# Reshaping a nanobody against ribosomal protein uS10

An arginine stands out on one helix of uS10, a protein of the small ribosomal subunit, here from the Terrabacteria group. Beside it lie acidic residues and a hydrophobic patch shared between helices, strands and a loop. The binder is a nanobody of 116 residues. All structures and binding effects described here are inferred by computation, and none has been observed experimentally.

Target sequence: MADKKMRITLRAYDHKLIDQTAEQIVTVAKKSGARVSGPIPLPTKKEIVTILRAVHKYKDSREQFEQRTHKRLIDVEATPKIVEVLTRLDLPAGVEVKVKQS

Starting nanobody: EVKLVESGGGLVQPGGSLRLSCAASGSDSDLYLMGWYRQTPGKQRDLVADILMDGSTKYGDSVKGRFTISRDNTKNTVYLQMNSLKPEDTAVYYCYGKRIINRRYWGQGTQVTVSS

Folding the sequences together gives this model.
């Protein structure tokens, strides 16, 4: 049984992509015999982006766009085998990954 | 920022040998996975070999038994010993590396040409 755990934090603007990536990590880790906790959704960060738009030449309009940063947390048993398998995964570019060992 | 710098490429006759080196430098240059891909014109990059920090290796089928990958973790350097080279080994060889569960870093590539 492993002595260490890894805490994997995922961030993405695309909730479908982050959920697919989180599922991939969890599935591969479980198939390799690791104990896994998560994925746990963390609070979504919202940013409001306001742009000025001319709808027609007679009036100004403003549109607000909401940009959301989704976060997921996964804790995984950190055996050498599990680290190897997960590190060899080809992760999509749209998901930012931060890993902390404990 | 990690920089990967390849060296050791060149022209060699069939049956010959070359040794490639790739050094990782910069901040956070202790990469968990290091290895080599190669690419011939008009084809996608193929895995040649990789090696984990603990020394575990993986080889592409076309090079198994002929190439040997190794690393020096104190120098953050990976080596590829290429023996019994064939014309089909002609390619640009790219060093690559990954931190644990992260994206790949790529080197600039070094040309290996096997021709008489």
């Amino acid at each position: 049984m492993a002595d260490k755990k890894m805490r994997i934090t995922l961030r993405a603007y695309d909730h479908k992509l982050i959920d697919q990536t989180a599922e991939q990590i969890v599935t591969v880790a479980k198939k390799s015999g690791a104990r896994v906790s998560g994925p746990i959704p963390l609070p979504t960060k919202k940013e409001i982006v306001t742009i000025l738009r001319a709808v027609h030449k007679y009036k100004d309009s403003r549109e607000q766009f909401e940009q959301r940063t989704h976060k997921r947390l996964i804790d995984v048993e950190a055996t050498p085998k599990i680290v190897e398998v997960l590190t060899r995964l080809d992760l999509p570019a749209g998901v930012e990954v931060k890993v902390k060992q404990s | 920022e990690v920089k990967l710098v390849e060296s050791g490429g060149g022209l060699v006759q069939p049956g010959g040998s070359l040794r490639l080196s790739c050094a990782a430098s910069g901040s956070d240059s202790d990469l968990y996975l290091m290895g080599w891909y190669r690419q011939t014109p008009g084809k996608q990059r193929d895995l040649v070999a990789d090696i984990l920090m603990d020394g575990s290796t993986k080889y592409g089928d076309s090079v198994k038994g002929r190439f040997t990958i190794s690393r020096d973790n104190t120098k953050n350097t990976v080596y590829l010993q290429m023996n019994s080279l064939k014309p089909e080994d002609t390619a640009v060889y790219y060093c690559y590396g990954k931190r644990i569960i992260n994206r790949r870093y790529w080197g600039q590539g070094t040309q290996v040409t096997v021709s008489s």

Residues are numbered sequentially along each chain, not by an antibody scheme. In the starting model, the binder's CDR1 residues Y32 and L33 rest against target T87, with Y32 also reaching V83. In CDR2, D50 and K58 meet target R88, and L52 meets E84. CDR3 sets I100 and I101 on the hydrophobic patch, while K98 hydrogen-bonds to the target backbone and R104 pairs with target D90. Each design applies swaps to the running best, initially this sequence.

## Y32R/D50N/I101Y

With Y32R/D50N/I101Y, the nanobody is predicted to be a poorer binder than the running best. No reliable pose emerges. D50N removes the charge that pairs with target R88, Y32R puts a charge beside V83 and T87, and I101Y brings a bulky phenol to M6, I8, L86 and V99. Any of these could be responsible.

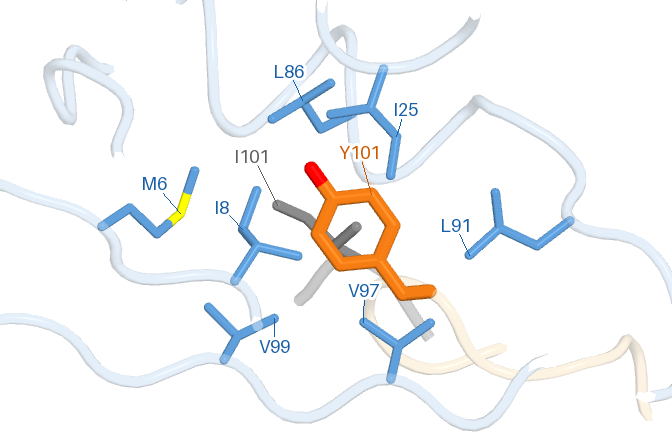
I101Y near target M6, I8, L86 and V99, with the old side chain gray, the new one orange and target residues blue. Each close-up shows one of several predicted models, with close polar atoms joined by dashes; the text goes by what most predictions agree on, which may be fewer bonds.

## K58E/R104K

The binder is modified through K58E/R104K, and its predicted affinity holds steady. In CDR2, E58 keeps the lysine's contact with target R88 and adds a salt bridge. In CDR3, K104 preserves the bridge to D90. The contacts do not explain why the new ion pair brings no net gain, and neither swap is kept.

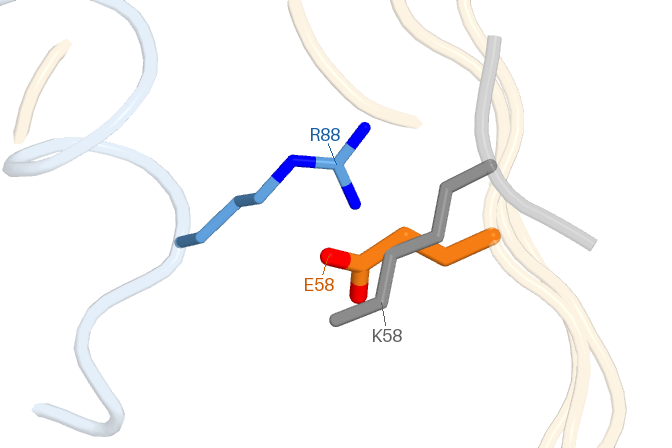
K58E beside target R88.

## Y32L/L52A

The Y32L/L52A variant is predicted to bind less strongly. Its placement on the target is uncertain. Both swaps shrink a contacting side chain, one over target V83 and T87 and the other against E84. Lost packing is a plausible cause, though it cannot be assigned to either position.

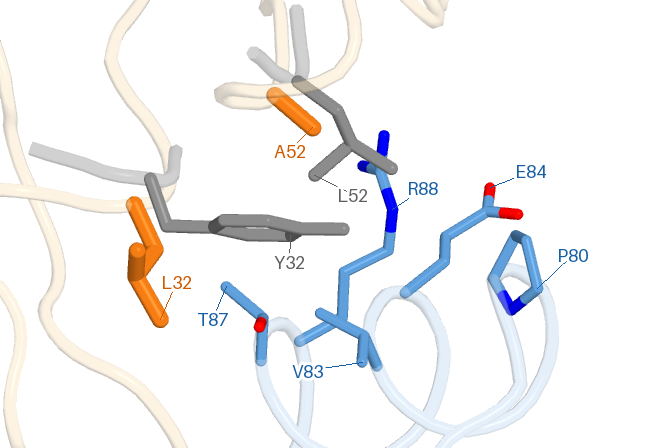
Y32L and L52A with target V83, E84, T87 and R88.

## K58E/I101L/N102Q

When evaluated, K58E/I101L/N102Q is predicted to help binding. E58 again bridges to target R88. L101 gives up isoleucine's contact with M6 and its backbone hydrogen bond to T87, but keeps I8, L86 and V99 and reaches I25, L91 and V97. Binder I100 now meets M6 and L86. Where N102 only grazed L91 and V97, the longer Q102 hydrogen-bonds to the backbone of V97.

Leucine branches farther from the backbone than isoleucine, which may let it fill the patch better, although no swap is tested alone. All three enter the running best.

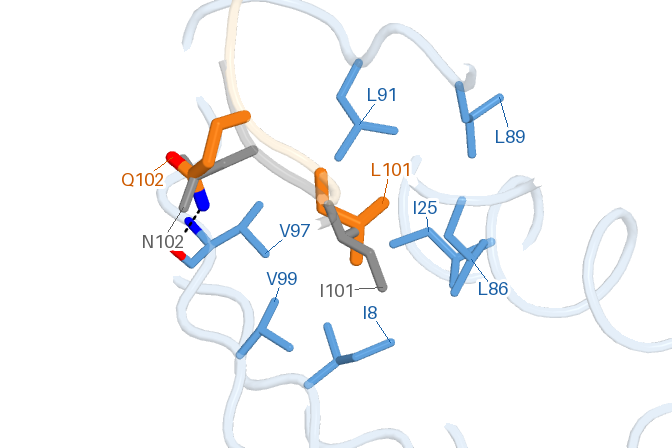
I101L and N102Q among target I8, I25, L86, L91, V97 and V99.

## D50T/S56E

D50T/S56E sends predicted binding sharply down from the running best. The model cannot settle on a complex. Threonine cannot reproduce the salt bridge from D50 to target R88. A glutamate replacing S56, which only brushes R88, evidently does not compensate and might be repelled by target E84.

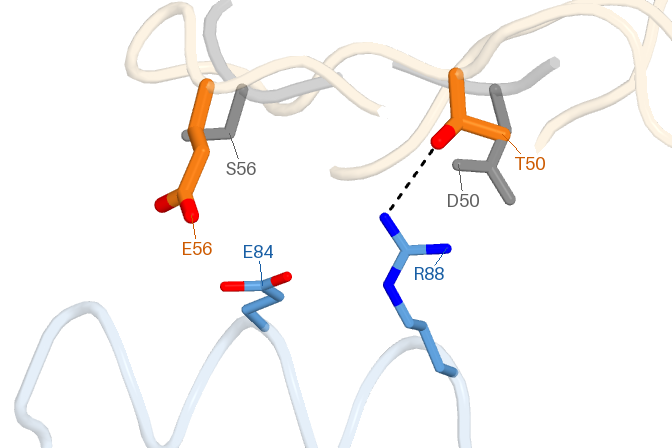
D50T and S56E near target E84 and R88.

## D50Y/L101F/R104Y

The computed outcome of D50Y/L101F/R104Y is a greatly destabilized complex. No dependable pose remains. The tyrosines remove the charges that pair with target R88 and D90, while phenylalanine puts a rigid ring where leucine fits among aliphatic side chains. Lost ion pairs and crowding could both contribute.

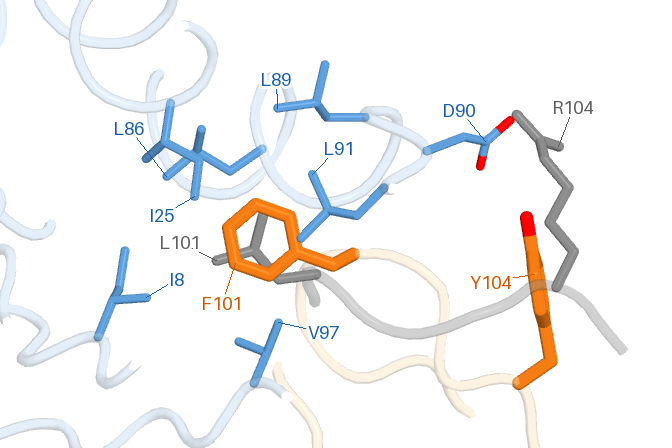
L101F and R104Y near target I8, I25, L86, D90 and L91.

## I100N/L101P

I100N/L101P is expected to make a far poorer binder than the running best. The complex is no longer modelled with confidence. Asparagine offers a polar amide to target M6, V83, L86 and V99, and proline shortens the neighbouring side chain while constraining CDR3. Together they probably strip the interface of its hydrophobic core.

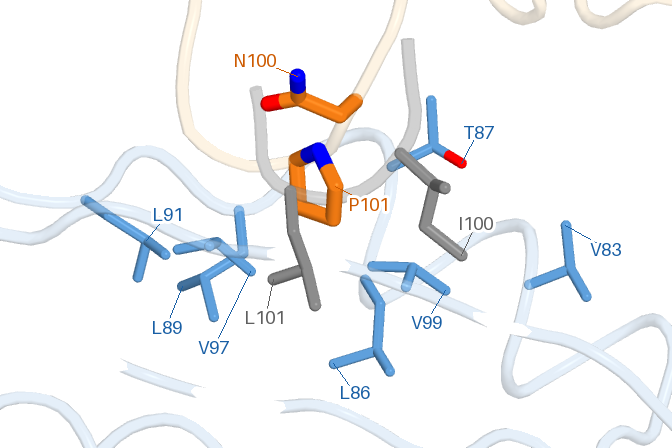
I100N and L101P, laid onto the earlier design's pose, near target V83, L86, L91 and V99.

## L52G/L101R/R104Q

After L52G/L101R/R104Q, predicted affinity falls steeply. The variant finds no convincing position. Glycine removes the side chain lying against target E84, glutamine loses the charge facing D90, and arginine brings a charge to the hydrophobic patch. Burying that charge would be costly, but its share of the loss is unknown.

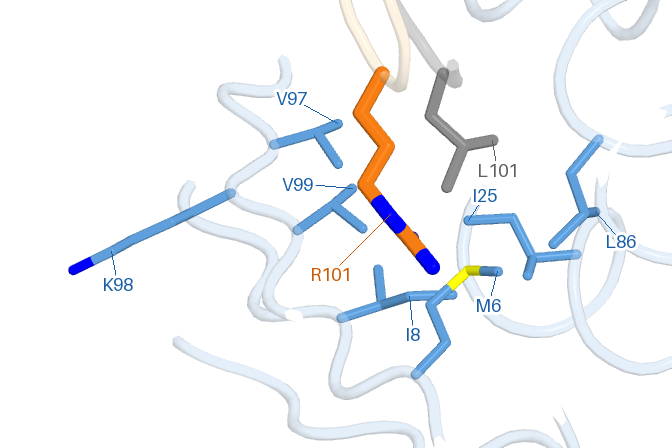
L101R, laid onto the earlier design's pose, near target I8, I25, L86 and V97.

## S56N/R103P

The S56N/R103P variant is predicted to bind more strongly. Serine at this CDR2 position hardly reached target R88, whereas N56 hydrogen-bonds to it, including through the backbone. Binder L52 now leans on R88 too. Neither arginine nor proline at 103 holds a lasting contact, so any contribution there is presumably indirect, perhaps through the shape of CDR3. Both swaps are carried forward.

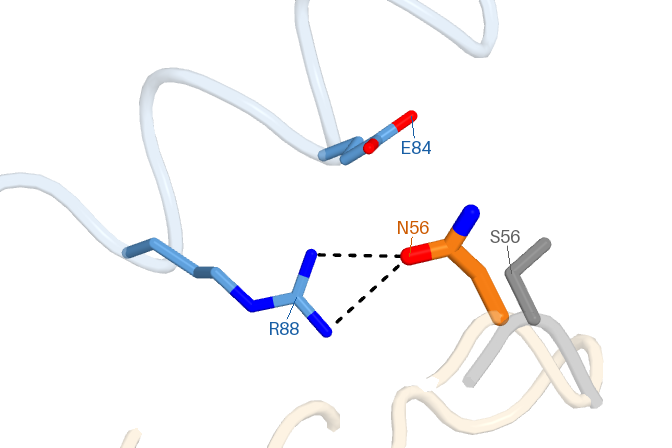
S56N beside target E84 and R88.

## Y32F/P103R

In the models, Y32F/P103R hurts binding. F32 loses tyrosine's contact with target V83 and only skims T87, and binder I100 also slips off T87. The restored R103 still has no stable partner. The loss may reflect looser packing or the removal of proline from CDR3, and this design cannot separate the two.

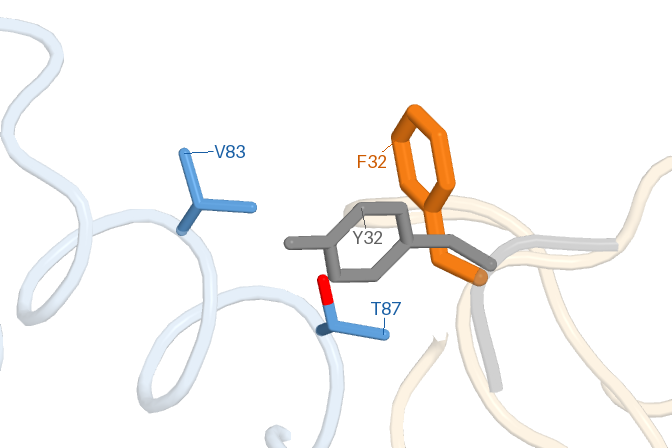
Y32F near target V83 and T87.

## K98E/L101V

K98E/L101V puts predicted binding far below the running best. No trustworthy arrangement is found. The binder's K98 donates hydrogen bonds to the backbone of target T87 and L89, which glutamate cannot do, and the new negative charge would sit near D90. Valine remains hydrophobic but is probably too short to match leucine's reach.

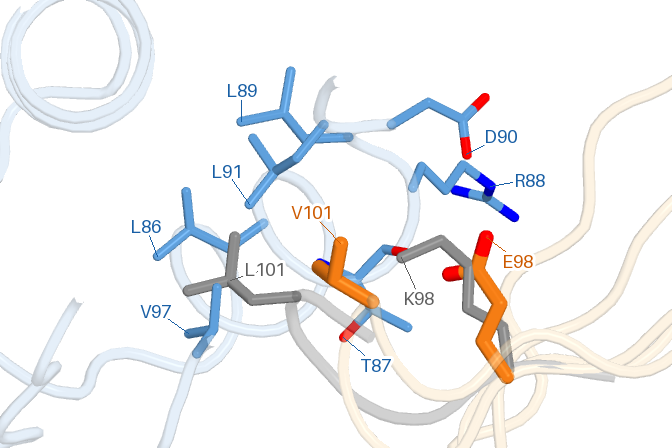
K98E and L101V, laid onto the earlier design's pose, near target T87, L89, D90 and L91.

## L52N/I100S

L52N/I100S is predicted to destabilize the complex severely. L52 lay against target E84, T87 and R88, but N52 makes only glancing contact with E84 and R88. S100 abandons M6, V83 and L86 and scarcely reaches T87 and V99.

The loss spreads: binder N56 gives up a hydrogen bond to R88, and L101 leaves I8 and V97. The two original hydrophobic side chains thus appear to support their neighbours as well as make contacts of their own.

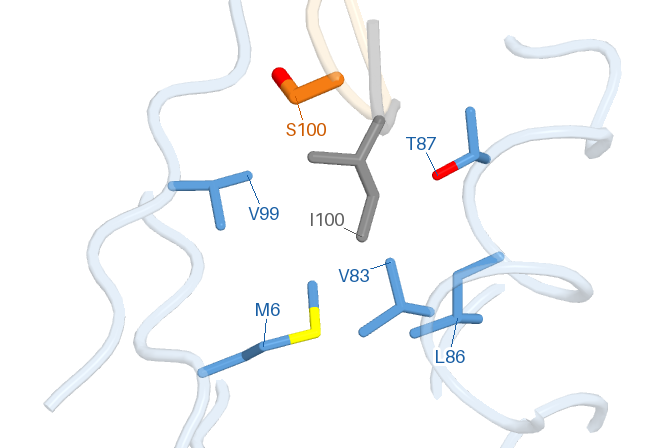
I100S with target M6, V83, L86, T87 and V99.

## I51W/E58D

With I51W/E58D, the design is modelled as a weaker binder than the running best. Aspartate keeps the charge but is one methylene shorter, and the salt bridge to target R88 disappears, suggesting that reach matters. Neither residue at 51 engages the target consistently, though tryptophan might disturb CDR2. Binder L101 gains a backbone hydrogen bond with L86, while I100 loses T87 and V99.

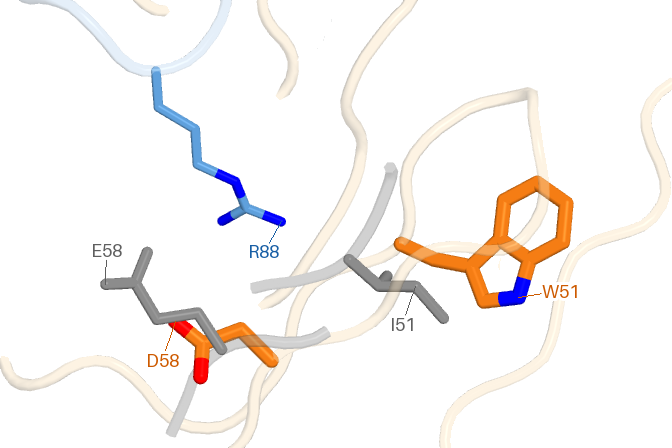
I51W and E58D with target R88.

## T57E/L101W

On introducing T57E/L101W, expected affinity drops a long way. The binding mode becomes unresolved. T57 in CDR2 has only marginal contact with target R88, so there is little direct interaction to lose. The likelier problem is tryptophan, whose broad ring may not fit the space that leucine occupies.

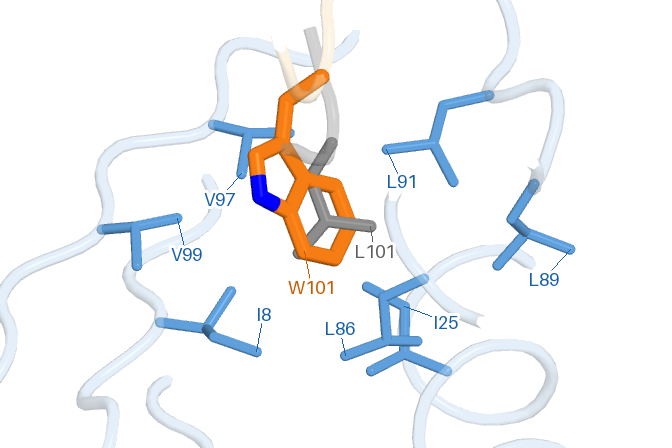
L101W among target I8, I25, L86, L91, V97 and V99.

## E58M/I100V/L101S

The E58M/I100V/L101S variant is predicted to bind much less strongly. It has no well-defined pose. Methionine cannot form an ion pair with target R88, valine trims one hydrophobic anchor, and serine all but removes the other. With such companions, the mild I100V swap cannot be judged separately.

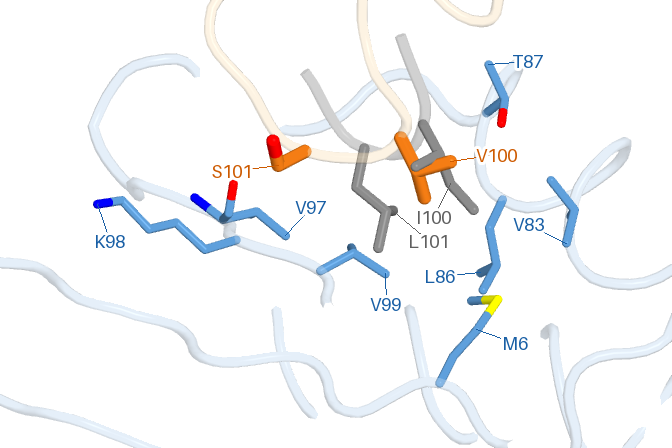
I100V and L101S near target M6, V83, L86, V97 and V99.

## Y32P/R104K

Y32P/R104K is computed to help binding greatly. Its contacts offer no clear explanation. P32 loses target V83 and only brushes T87, while K104 keeps the salt bridge to D90 that arginine made.

Proline may favor a useful CDR1 conformation, an effect that leucine and phenylalanine would not share. R104K gave no net gain alongside K58E, which hints at Y32P without isolating it. Both swaps join the running best.

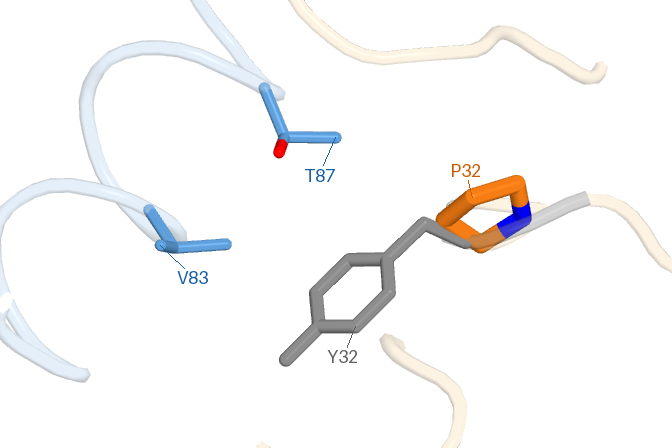
Y32P near target V83 and T87.

## L52E/E58R

L52E/E58R leaves predicted binding down against the running best. E52 gains a salt bridge to target R88, but loses leucine's contact with T87 and sits close to the like-charged E84. R58 replaces an ion pair with a positive charge next to R88, and binder N56 loses a hydrogen bond to that arginine. The new bridge apparently cannot offset these costs.

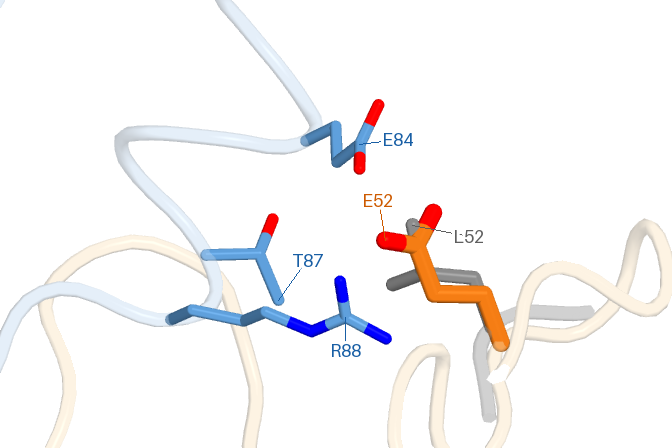
L52E with target E84, T87 and R88.

## I51F/L101R

I51F/L101R is expected to destabilize the complex heavily. The model yields no credible pose. I51 is peripheral, just grazing target R88, whereas L101 occupies the centre of the hydrophobic patch. Arginine at 101 has now accompanied a large loss with different partner swaps, suggesting that the patch does not accept its charge.

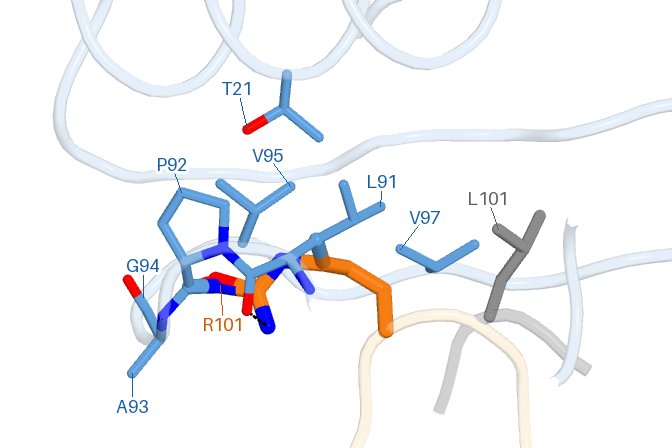
L101R near target T21, L91, V95 and V97.

## What the target wants

The best design overall carries Y32P/S56N/K58E/I101L/N102Q/R103P/R104K. It is predicted to bind far better than the starting nanobody, with a confidently modelled interface.

Final nanobody: EVKLVESGGGLVQPGGSLRLSCAASGSDSDLPLMGWYRQTPGKQRDLVADILMDGNTEYGDSVKGRFTISRDNTKNTVYLQMNSLKPEDTAVYYCYGKRILQPKYWGQGTQVTVSS

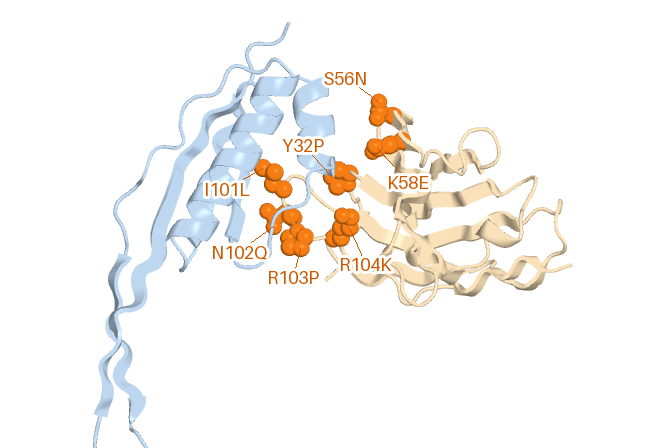
The final complex, with the target pale blue, the binder pale orange and side chains that differ from the start as orange spheres.

The predictions favor aliphatic side chains at binder positions 100 and 101. Isoleucine at 100 covers target M6, V83, L86, T87 and V99, while leucine at 101 reaches I8, I25, L86, L91, V97 and V99. Every design with an aromatic, charged, polar or smaller residue at 101 fares worse, although each also carries other swaps.

Around target R88, the models favor acidic D50 and E58, a neutral hydrogen-bonding N56 that also reaches E84, and hydrophobic L33 and L52. At the edges of the patch, they favor binder K98 for the backbone of T87 and L89, Q102 for the backbone of V97, and a positive residue at 104 for D90. Prolines at 32 and 103 accompany predicted gains despite little or no contact, possibly by shaping their loops.

The changes to avoid, on these predictions, are removing the charge at 50, reversing it at 98, shortening the acid at 58, placing an acid close to target E84, and making 52, 100 or 101 small or polar.